# An Antibody Against an Arginine-Centered Site on a STAS Domain

An arginine on one strand of the Paracoccus STAS domain-containing protein faces a cluster of charged antibody side chains. An aspartate follows it in the sequence, and nearby helices offer a hydrophobic surface.

Target sequence: MHALPLPETFDRKAVSAFARTLLDHRGADAVLDASGVARMGTLAVELLIAARKQWQADGKTLSIRDASDPFLTTIQAVGASVQLLQTGGPA

Starting antibody Fv: VH: QVQLVQSGAEVKKPGASVKVSCKASGYTFTDSDIHWVRQAPGQGLEWMGRIRVKIDKIKYAPRLQDRVTMTRDTSTSTVYMELSSLRSEDTAVYYCARELPMHPYGMDVWGQGTTVTVSS VL: DVVMTQSPLSLPVTLGQPASISCKSSQSLDHMLGTKSLNWFQQRPGQSPRRLIYKVSDRDSGVPDRFSGSGSGTDFTLKISRVEAEDVGVYYCMQSLIIPRTFGQGTRLEIK

The predicted pose of the binder on its target:
């Protein structure tokens, strides 16, 4: 078992395809490799949030490793937006 | 017994290349990332890059990407790091180190190090 | 690149006394998807580095319980509750959140 690479261009089509890949790996701990991400949209962040919640409900861990600059920038921007709409910090 | 055993010390002139080997044993070689980290005399640790052995996927440190090449040979459970266009500031101990892809919390097994000396 | 800054850089300690090493990152190592991407390594004189702590606070196999790690965000600490002679060496923090991986400058622990 190896870390699952996130798509380089994590657009709407890639989100749909990666969602299916995630379903195939349910029931076990998962590690996602973010080092190859060059472009990423908010749908991808939503998928990863939903996946983390699903793994937690399954009693398993989902972790992300080796973030690229574009990945981290997008995650941080989305986190800031969520925080502004809610009075609390990110989850 | 998990081990990483590196090739011996090298002395090189500026402008040459060096190729360091790192042979893994005691575990399934393809179930690993191999990192390369160097340490100049009296200095700290500098990450050079890593190779994901199973899929031959490599990330290099941006400062070195023009001069470093990492390869692997699954038949001999060996990774190689080649650094070209050597300069005196490349004098260092070069380490290979294992990180398990499913336990991505740093390098858990380190090679013994390979001293590379670059001098005119 | 994430810059990791350790303090102190030199730490003379009397045997049996506690020691504390600080590691600060130039950006948060936490994000909304969660991580614990801070690790500690020990390098004894003349030896390769050895992983000591991973995931901020988890001790590696064979690491004595006098070593503990803590922290979040940008501020992390390695503590040794009672320094022993075998603890002499250089301690490095490393972030594994982003590429390239980066280490602190190292803290040299010596017995006084």
């Amino acid at each position: 078992m190896h870390a699952l690479p996130l798509p380089e261009t994590f657009d709407r089509k890639a989100v749909s395809a990666f969602a299916r890949t995630l379903l195939d790996h349910r029931g076990a701990d998962a590690v996602l490799d973010a080092s190859g991400v060059a472009r990423m949209g908010t749908l991808a962040v939503e998928l990863l949030i939903a996946a983390r919640k699903q793994w937690q409900a399954d009693g398993k861990t989902l972790s992300i490793r080796d973030a690229s600059d574009p990945f981290l920038t997008t995650i941080q921007a989305v986190g800031a937006s969520v925080q502004l709409l809610q009075t609390g910090g990110p989850a | 017994q998990v081990q990483l055993v590196q090739s011996g010390a090298e002395v090189k002139k500026p402008g040459a290349s060096v190729k360091v080997s790192c042979k893994a044993s005691g575990y399934t070689f393809t179930d690993s990332d191999i990192h390369w980290v160097r340490q100049a005399p009296g200095q700290g640790l500098e990450w050079m890059g890593r190779i994901r052995v199973k899929i031959d996927k490599i990330k290099y440190a941006p400062r070195l990407q023009d001069r470093v090449t990492m390869t692997r040979d699954t038949s001999t459970s060996t990774v190689y790091m080649e650094l070209s266009s050597l300069r005196s500031e490349d004098t260092a101990v070069y380490y290979c180190a294992r990180e398990l892809p499913m336990h991505p919390y740093g390098m858990d097994v380190w090679g013994q190090g390979t001293t590379v000396t670059v001098s005119s | 690149d994430v810059v990791m800054t350790q303090s102190p850089l030199s730490l003379p300690v009397t045997l049996g006394q506690p020691a504390s090493i600080s590691c600060k990152s130039s950006q948060s190592l936490d994000h909304m998807l969660g991580t614990k991407s801070l690790n500690w390594f020990q390098q004894r004189p003349g030896q390769s580095p050895r992983r000591l702590i991973y995931k901020v606070s988890d001790r590696d196999s064979g690491v004595p319980d006098r070593f503990s790690g803590s922290g979040s965000g940008t501020d992390f600490t390695l503590k040794i509750s009672r320094v022993e002679a075998e603890d002499v060496g250089v301690y490095y923090c490393m972030q594994s959140l982003i590429i390239p991986r980066t280490f602190g400058q190292g803290t040299r622990l010596e017995i006084k």

All structures and binding effects here are model predictions, and experiments might show otherwise. Residues are numbered sequentially along each chain, without an antibody numbering scheme.

In the starting design, target Arg65 forms salt bridges with heavy-chain Asp33 and Glu99, while target Asp66 pairs with light-chain Arg101. Heavy-chain Met102 rests against the target's N-terminus, CDR-L1 covers the helices, and CDR-L3 follows the loop after target Arg65. This design is the first running best.

## Light-chain S96R and I98L

Together, light-chain S96R and I98L are predicted to destabilize the complex severely. In the running best, these CDR-L3 residues lie along the target loop, Ser96 grazing target Asp66 and Ile98 contacting target Ser68 and Asp69. The candidate cannot be placed reliably. Arginine may crowd a serine-sized space, but neither mutation is tested alone.

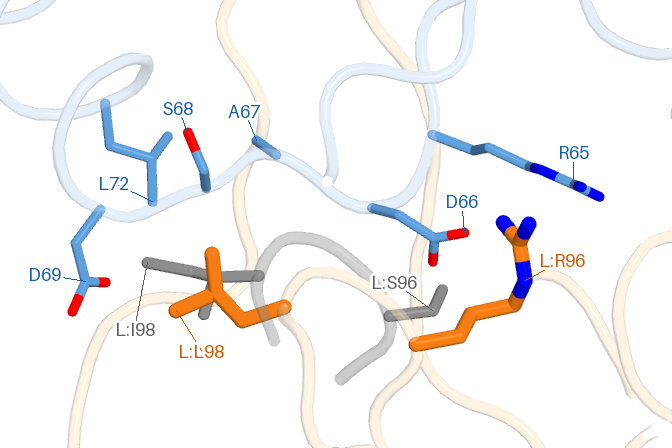
Light-chain S96R and I98L near target Asp66, Ser68 and Asp69, with old side chains gray, new ones orange and target residues blue. These views use one predicted model apiece and draw its polar contacts as dashes; the description keeps to bonds found in a majority of the models.

## Light-chain M32H and R101Y

With light-chain M32H and R101Y, the modelled interface deteriorates. Met32 of CDR-L1 ordinarily nestles among target Ile49, Ile75, Val78 and Gly79, and Arg101 of CDR-L3 pairs with target Asp66. No dependable binding geometry emerges, so the cost could lie in a polar ring on a hydrophobic patch, a lost charge, or both.

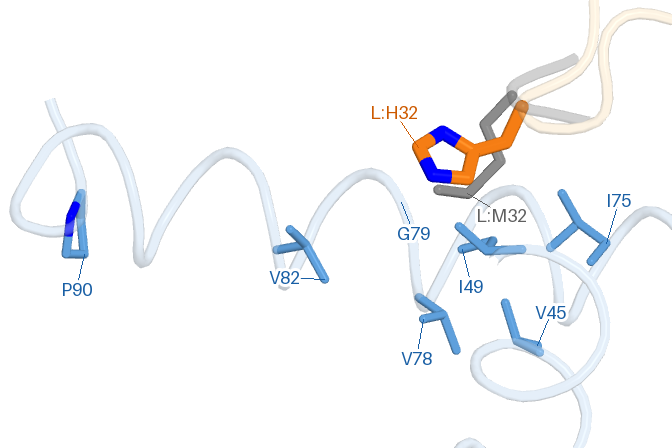
Light-chain M32H beside target Ile49, Ile75, Val78 and Gly79.

## Light-chain I98Q

Light-chain I98Q is computed to be highly favorable. Where isoleucine only leans on target Ser68 and Asp69, glutamine hydrogen-bonds to Asp69 and the Ala67 backbone, and contacts Ala67 and Leu72. Its amide apparently satisfies polar groups that a hydrocarbon cannot. Heavy-chain Lys54 also gains a hydrogen bond to target His2. The candidate becomes the running best.

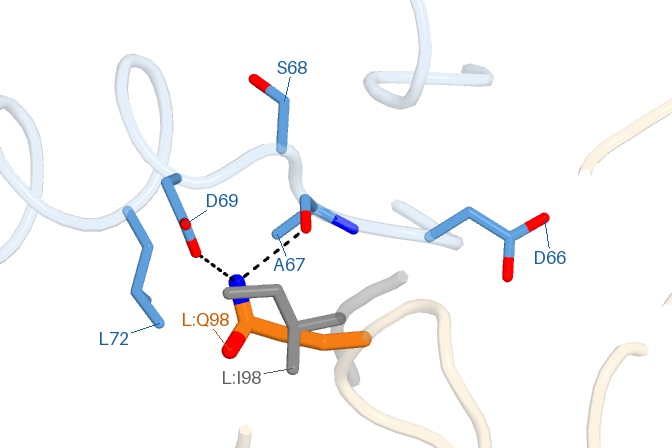
Light-chain I98Q with target Ala67, Ser68, Asp69 and Leu72.

## Heavy-chain M102S and P104I

The CDR-H3 pair of heavy-chain M102S and P104I is predicted to be very damaging. Methionine spans target Met1, His2, Ala30 and Val31, whereas serine scarcely reaches Met1 and Val31. Isoleucine keeps proline's contact with target Arg65 but loses Val31, and the antibody shifts position. Lost packing is a likely cause, though each mutation's share is unknown.

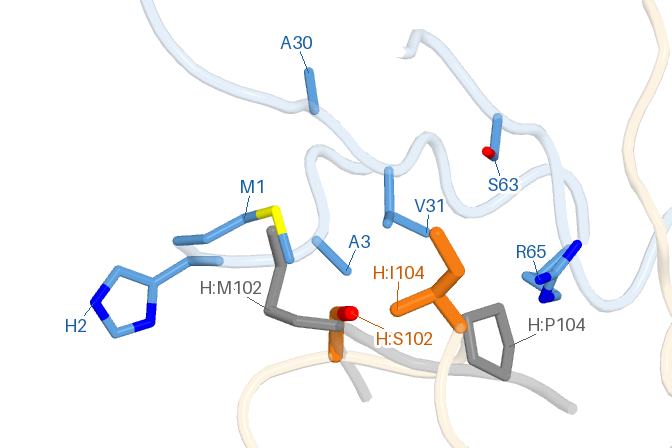
Heavy-chain M102S and P104I near target Met1, His2, Val31 and Arg65.

## Light-chain K36D

The modelled interface deteriorates sharply with light-chain K36D. Neither side chain at this CDR-L1 position touches the target consistently, so direct contacts do not explain the result. Among mixed changes elsewhere, light-chain Gln98 loses contact with target Leu72. The charge reversal may act indirectly, through loop shape or electrostatics.

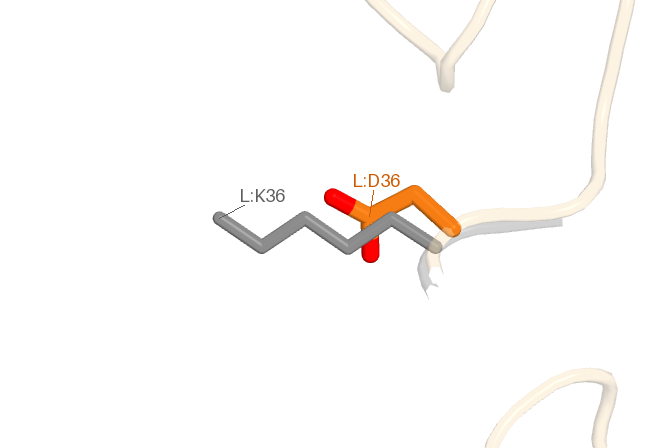
Light-chain K36D, with no target residue near enough to draw.

## Heavy-chain M102W and light-chain I99H

Combining heavy-chain M102W with light-chain I99H is computed to be strongly unfavorable. The original methionine fits against the target's N-terminus, and the CDR-L3 isoleucine lies on target Asp66. Tryptophan may be too bulky, but the candidate's placement is uncertain and histidine could also be responsible.

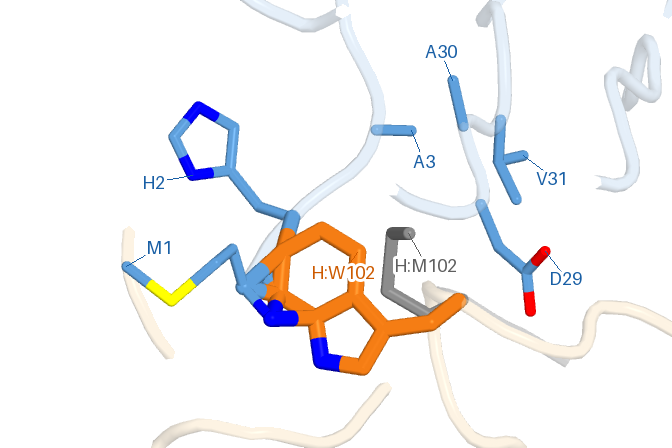
Heavy-chain M102W beside target Met1, His2, Ala30 and Val31.

## Heavy-chain D33R

Heavy-chain D33R is predicted to destabilize the complex greatly. The CDR-H1 aspartate forms a salt bridge with target Arg65, although it also lies near target Asp66. The candidate yields no trustworthy complex, plausibly because attraction to Arg65 turns into repulsion.

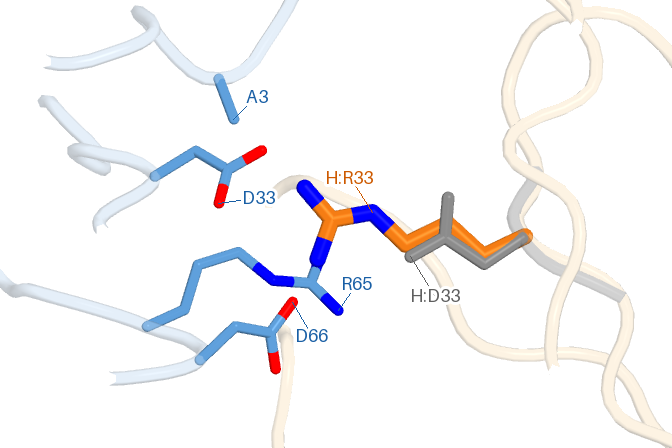
Heavy-chain D33R laid onto the earlier design's pose, near target Asp33, Arg65 and Asp66.

## Light-chain G34F

Light-chain G34F is predicted to be damaging. The CDR-L1 glycine just brushes target Arg52, while phenylalanine reaches target Ile64, Arg65, Ala67 and Phe71. Meanwhile, light-chain His31 exchanges target Ile75 for Gln76, and heavy-chain Lys54 loses its hydrogen bond to target His2. The added packing may come at the price of distorting a loop that suits glycine.

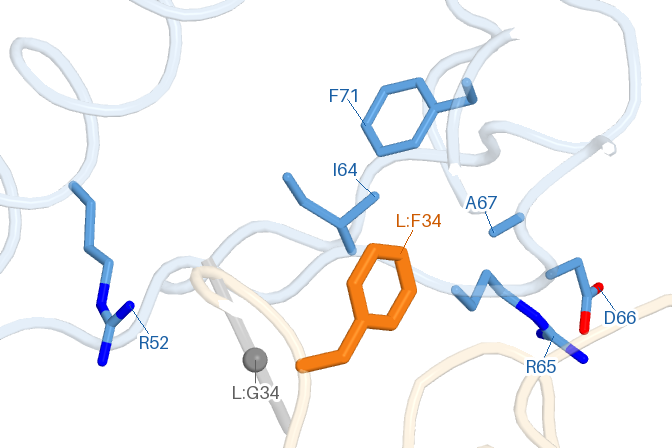
Light-chain G34F among target Arg52, Ile64, Arg65, Ala67 and Phe71.

## Heavy-chain R50H

With heavy-chain R50H, the modelled interface improves. In the running best, this CDR-H2 arginine forms a salt bridge with target Asp66 but sits close to the positive charge of target Arg65. The shorter, mostly neutral histidine makes little contact with either. Relief of repulsion seems to outweigh the lost bridge, and R50H is carried forward with light-chain I98Q.

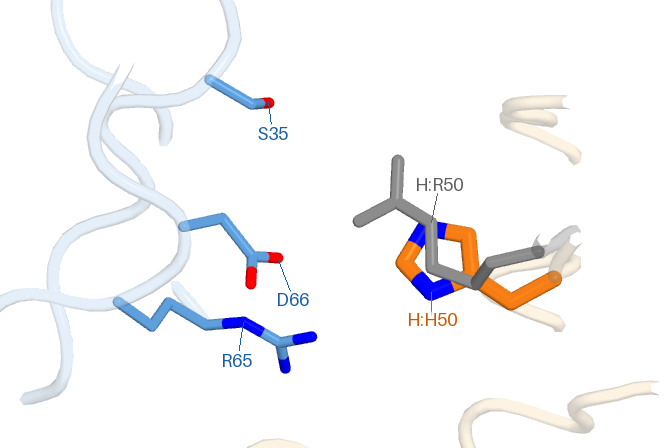
Heavy-chain R50H near target Ser35, Arg65 and Asp66.

## Heavy-chain P101V and light-chain M32L

Heavy-chain P101V with light-chain M32L is predicted to stabilize the complex. In CDR-H3, proline's marginal contacts give way to valine packing against target Ala3 and a backbone hydrogen bond to target Arg65. In CDR-L1, leucine retains target Val78, Gly79 and the backbone bond to target Arg52, but gives up Ile49 and Ile75. Freeing the backbone from proline's ring may help, although neither mutation is isolated. Both join the running best.

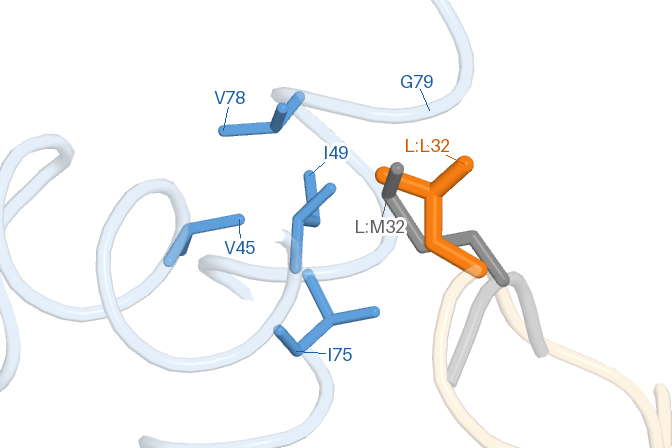
Light-chain M32L beside target Ile49, Ile75, Val78 and Gly79.

## Heavy-chain M102T

On its own, heavy-chain M102T is computed to be very unfavorable. Threonine keeps target Met1 but loses His2, Ala30 and Val31, and neighboring heavy-chain Val101 loses its backbone bond to target Arg65. This suggests that the site needs methionine's flexible, nonpolar reach, consistent with the serine and tryptophan candidates.

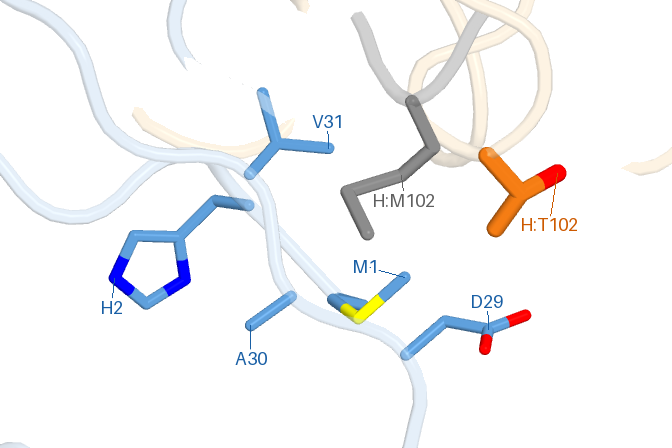
Heavy-chain M102T with target Met1, His2, Ala30 and Val31.

## Heavy-chain L100G and V101P

Under heavy-chain L100G and V101P, the modelled interface deteriorates greatly. Glycine loses leucine's faint contact with target Arg65. The restored proline forfeits the packing against target Ala3 and the backbone bond to Arg65, and merely skims Met1. Both mutations alter backbone freedom, so either could reshape CDR-H3.

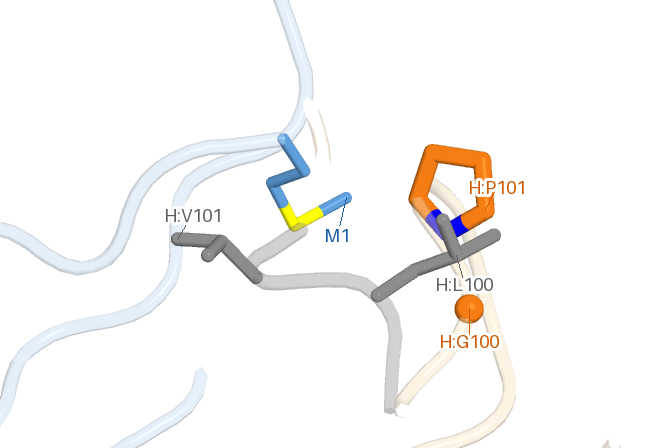
Heavy-chain L100G and V101P near target Met1, with the old binder laid onto the new pose.

## Light-chain Q98N

Light-chain Q98N is predicted to destabilize the complex. Asparagine still contacts target Leu72, but glutamine's hydrogen bonds to target Asp69 and the Ala67 backbone disappear. The same amide, on a side chain one methylene shorter, apparently falls short of its partners.

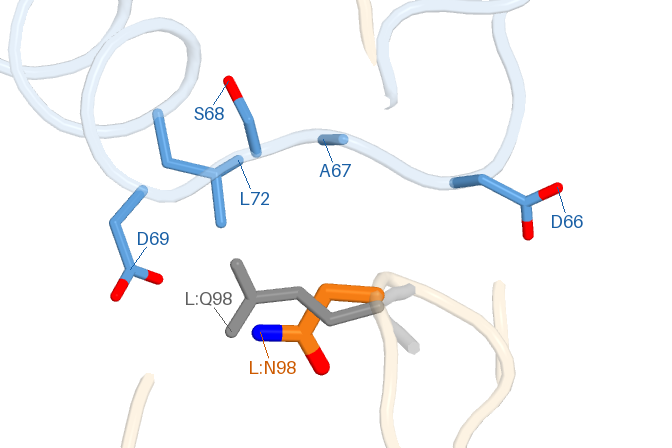
Light-chain Q98N with target Ala67, Asp69 and Leu72.

## Heavy-chain V101D and light-chain R101Y

Pairing heavy-chain V101D with light-chain R101Y is predicted to be severely damaging. Aspartate replaces valine's contacts with a hydrogen bond to the target Ala3 backbone and a salt bridge to target Arg65. Tyrosine, however, loses arginine's salt bridge to target Asp66, and heavy-chain Arg52 loses its own bridge to that residue. Asp66 may be left without adequate countercharge.

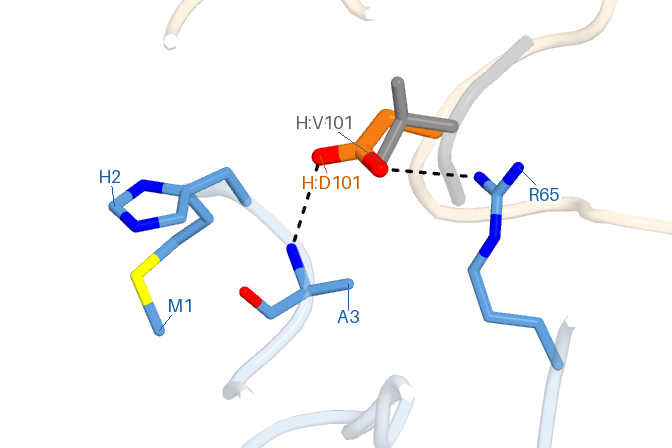
Heavy-chain V101D near target Met1, His2, Ala3 and Arg65.

## Heavy-chain V101D

Alone, heavy-chain V101D is predicted to be tolerated, with essentially no change, and the running best keeps valine. Aspartate retains the backbone bond to target Arg65, adds a salt bridge to it and hydrogen-bonds to the target Ala3 backbone. These gains may be offset by the cost of desolvating a charge and by the lost bridge between heavy-chain Arg52 and target Asp66. The comparison points to light-chain R101Y as the main liability in the preceding candidate.

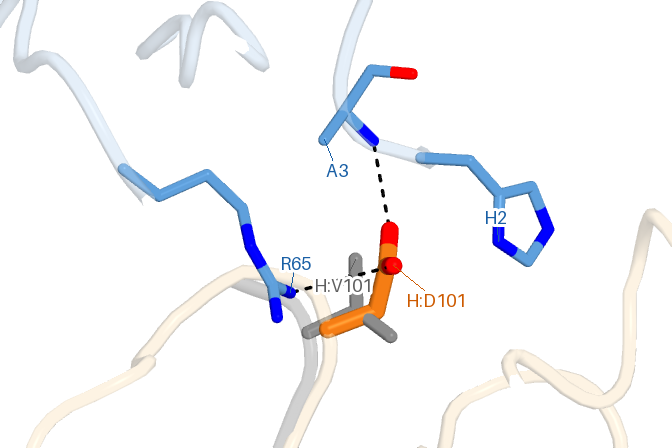
Heavy-chain V101D with target His2, Ala3 and Arg65.

## The resulting design

The overall best carries heavy-chain R50H and P101V with light-chain M32L and I98Q. It is computed to be far more favorable than the start, and its interface is modelled with confidence.

Final sequence: VH: QVQLVQSGAEVKKPGASVKVSCKASGYTFTDSDIHWVRQAPGQGLEWMGHIRVKIDKIKYAPRLQDRVTMTRDTSTSTVYMELSSLRSEDTAVYYCARELVMHPYGMDVWGQGTTVTVSS VL: DVVMTQSPLSLPVTLGQPASISCKSSQSLDHLLGTKSLNWFQQRPGQSPRRLIYKVSDRDSGVPDRFSGSGSGTDFTLKISRVEAEDVGVYYCMQSLQIPRTFGQGTRLEIK

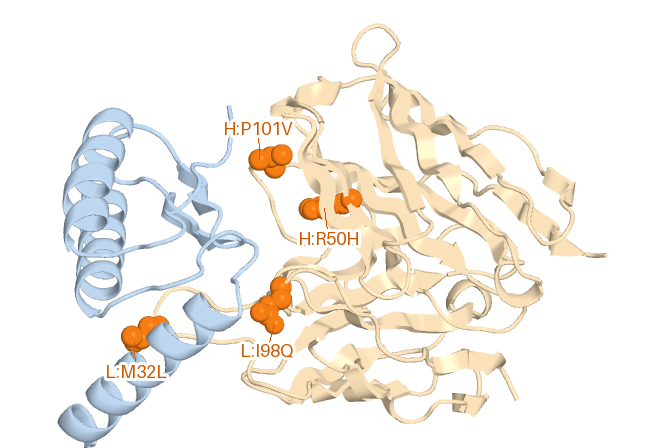
The whole final complex, with the target pale blue, the binder pale orange and side chains that differ from the start as orange spheres.

## What this target wants from a binder

The predictions favor balanced charges around target Arg65 and Asp66. Acidic heavy-chain Asp33 and Glu99 serve the former, basic light-chain Arg101 and heavy-chain Arg52 serve the latter, and histidine is preferred to a further arginine at heavy-chain position 50.

Around this center, they favor a long, flexible methionine at heavy-chain position 102, valine or aspartate with a backbone bond to target Arg65 at heavy-chain position 101, and glutamine's amide at light-chain position 98. Nonpolar light-chain Leu32 and Leu33 cover the helices.

They argue against reversing the charge of heavy-chain Asp33 or light-chain Lys36, replacing light-chain Arg101 with tyrosine, shortening heavy-chain Met102 or light-chain Gln98, and putting a bulky ring in place of light-chain Gly34.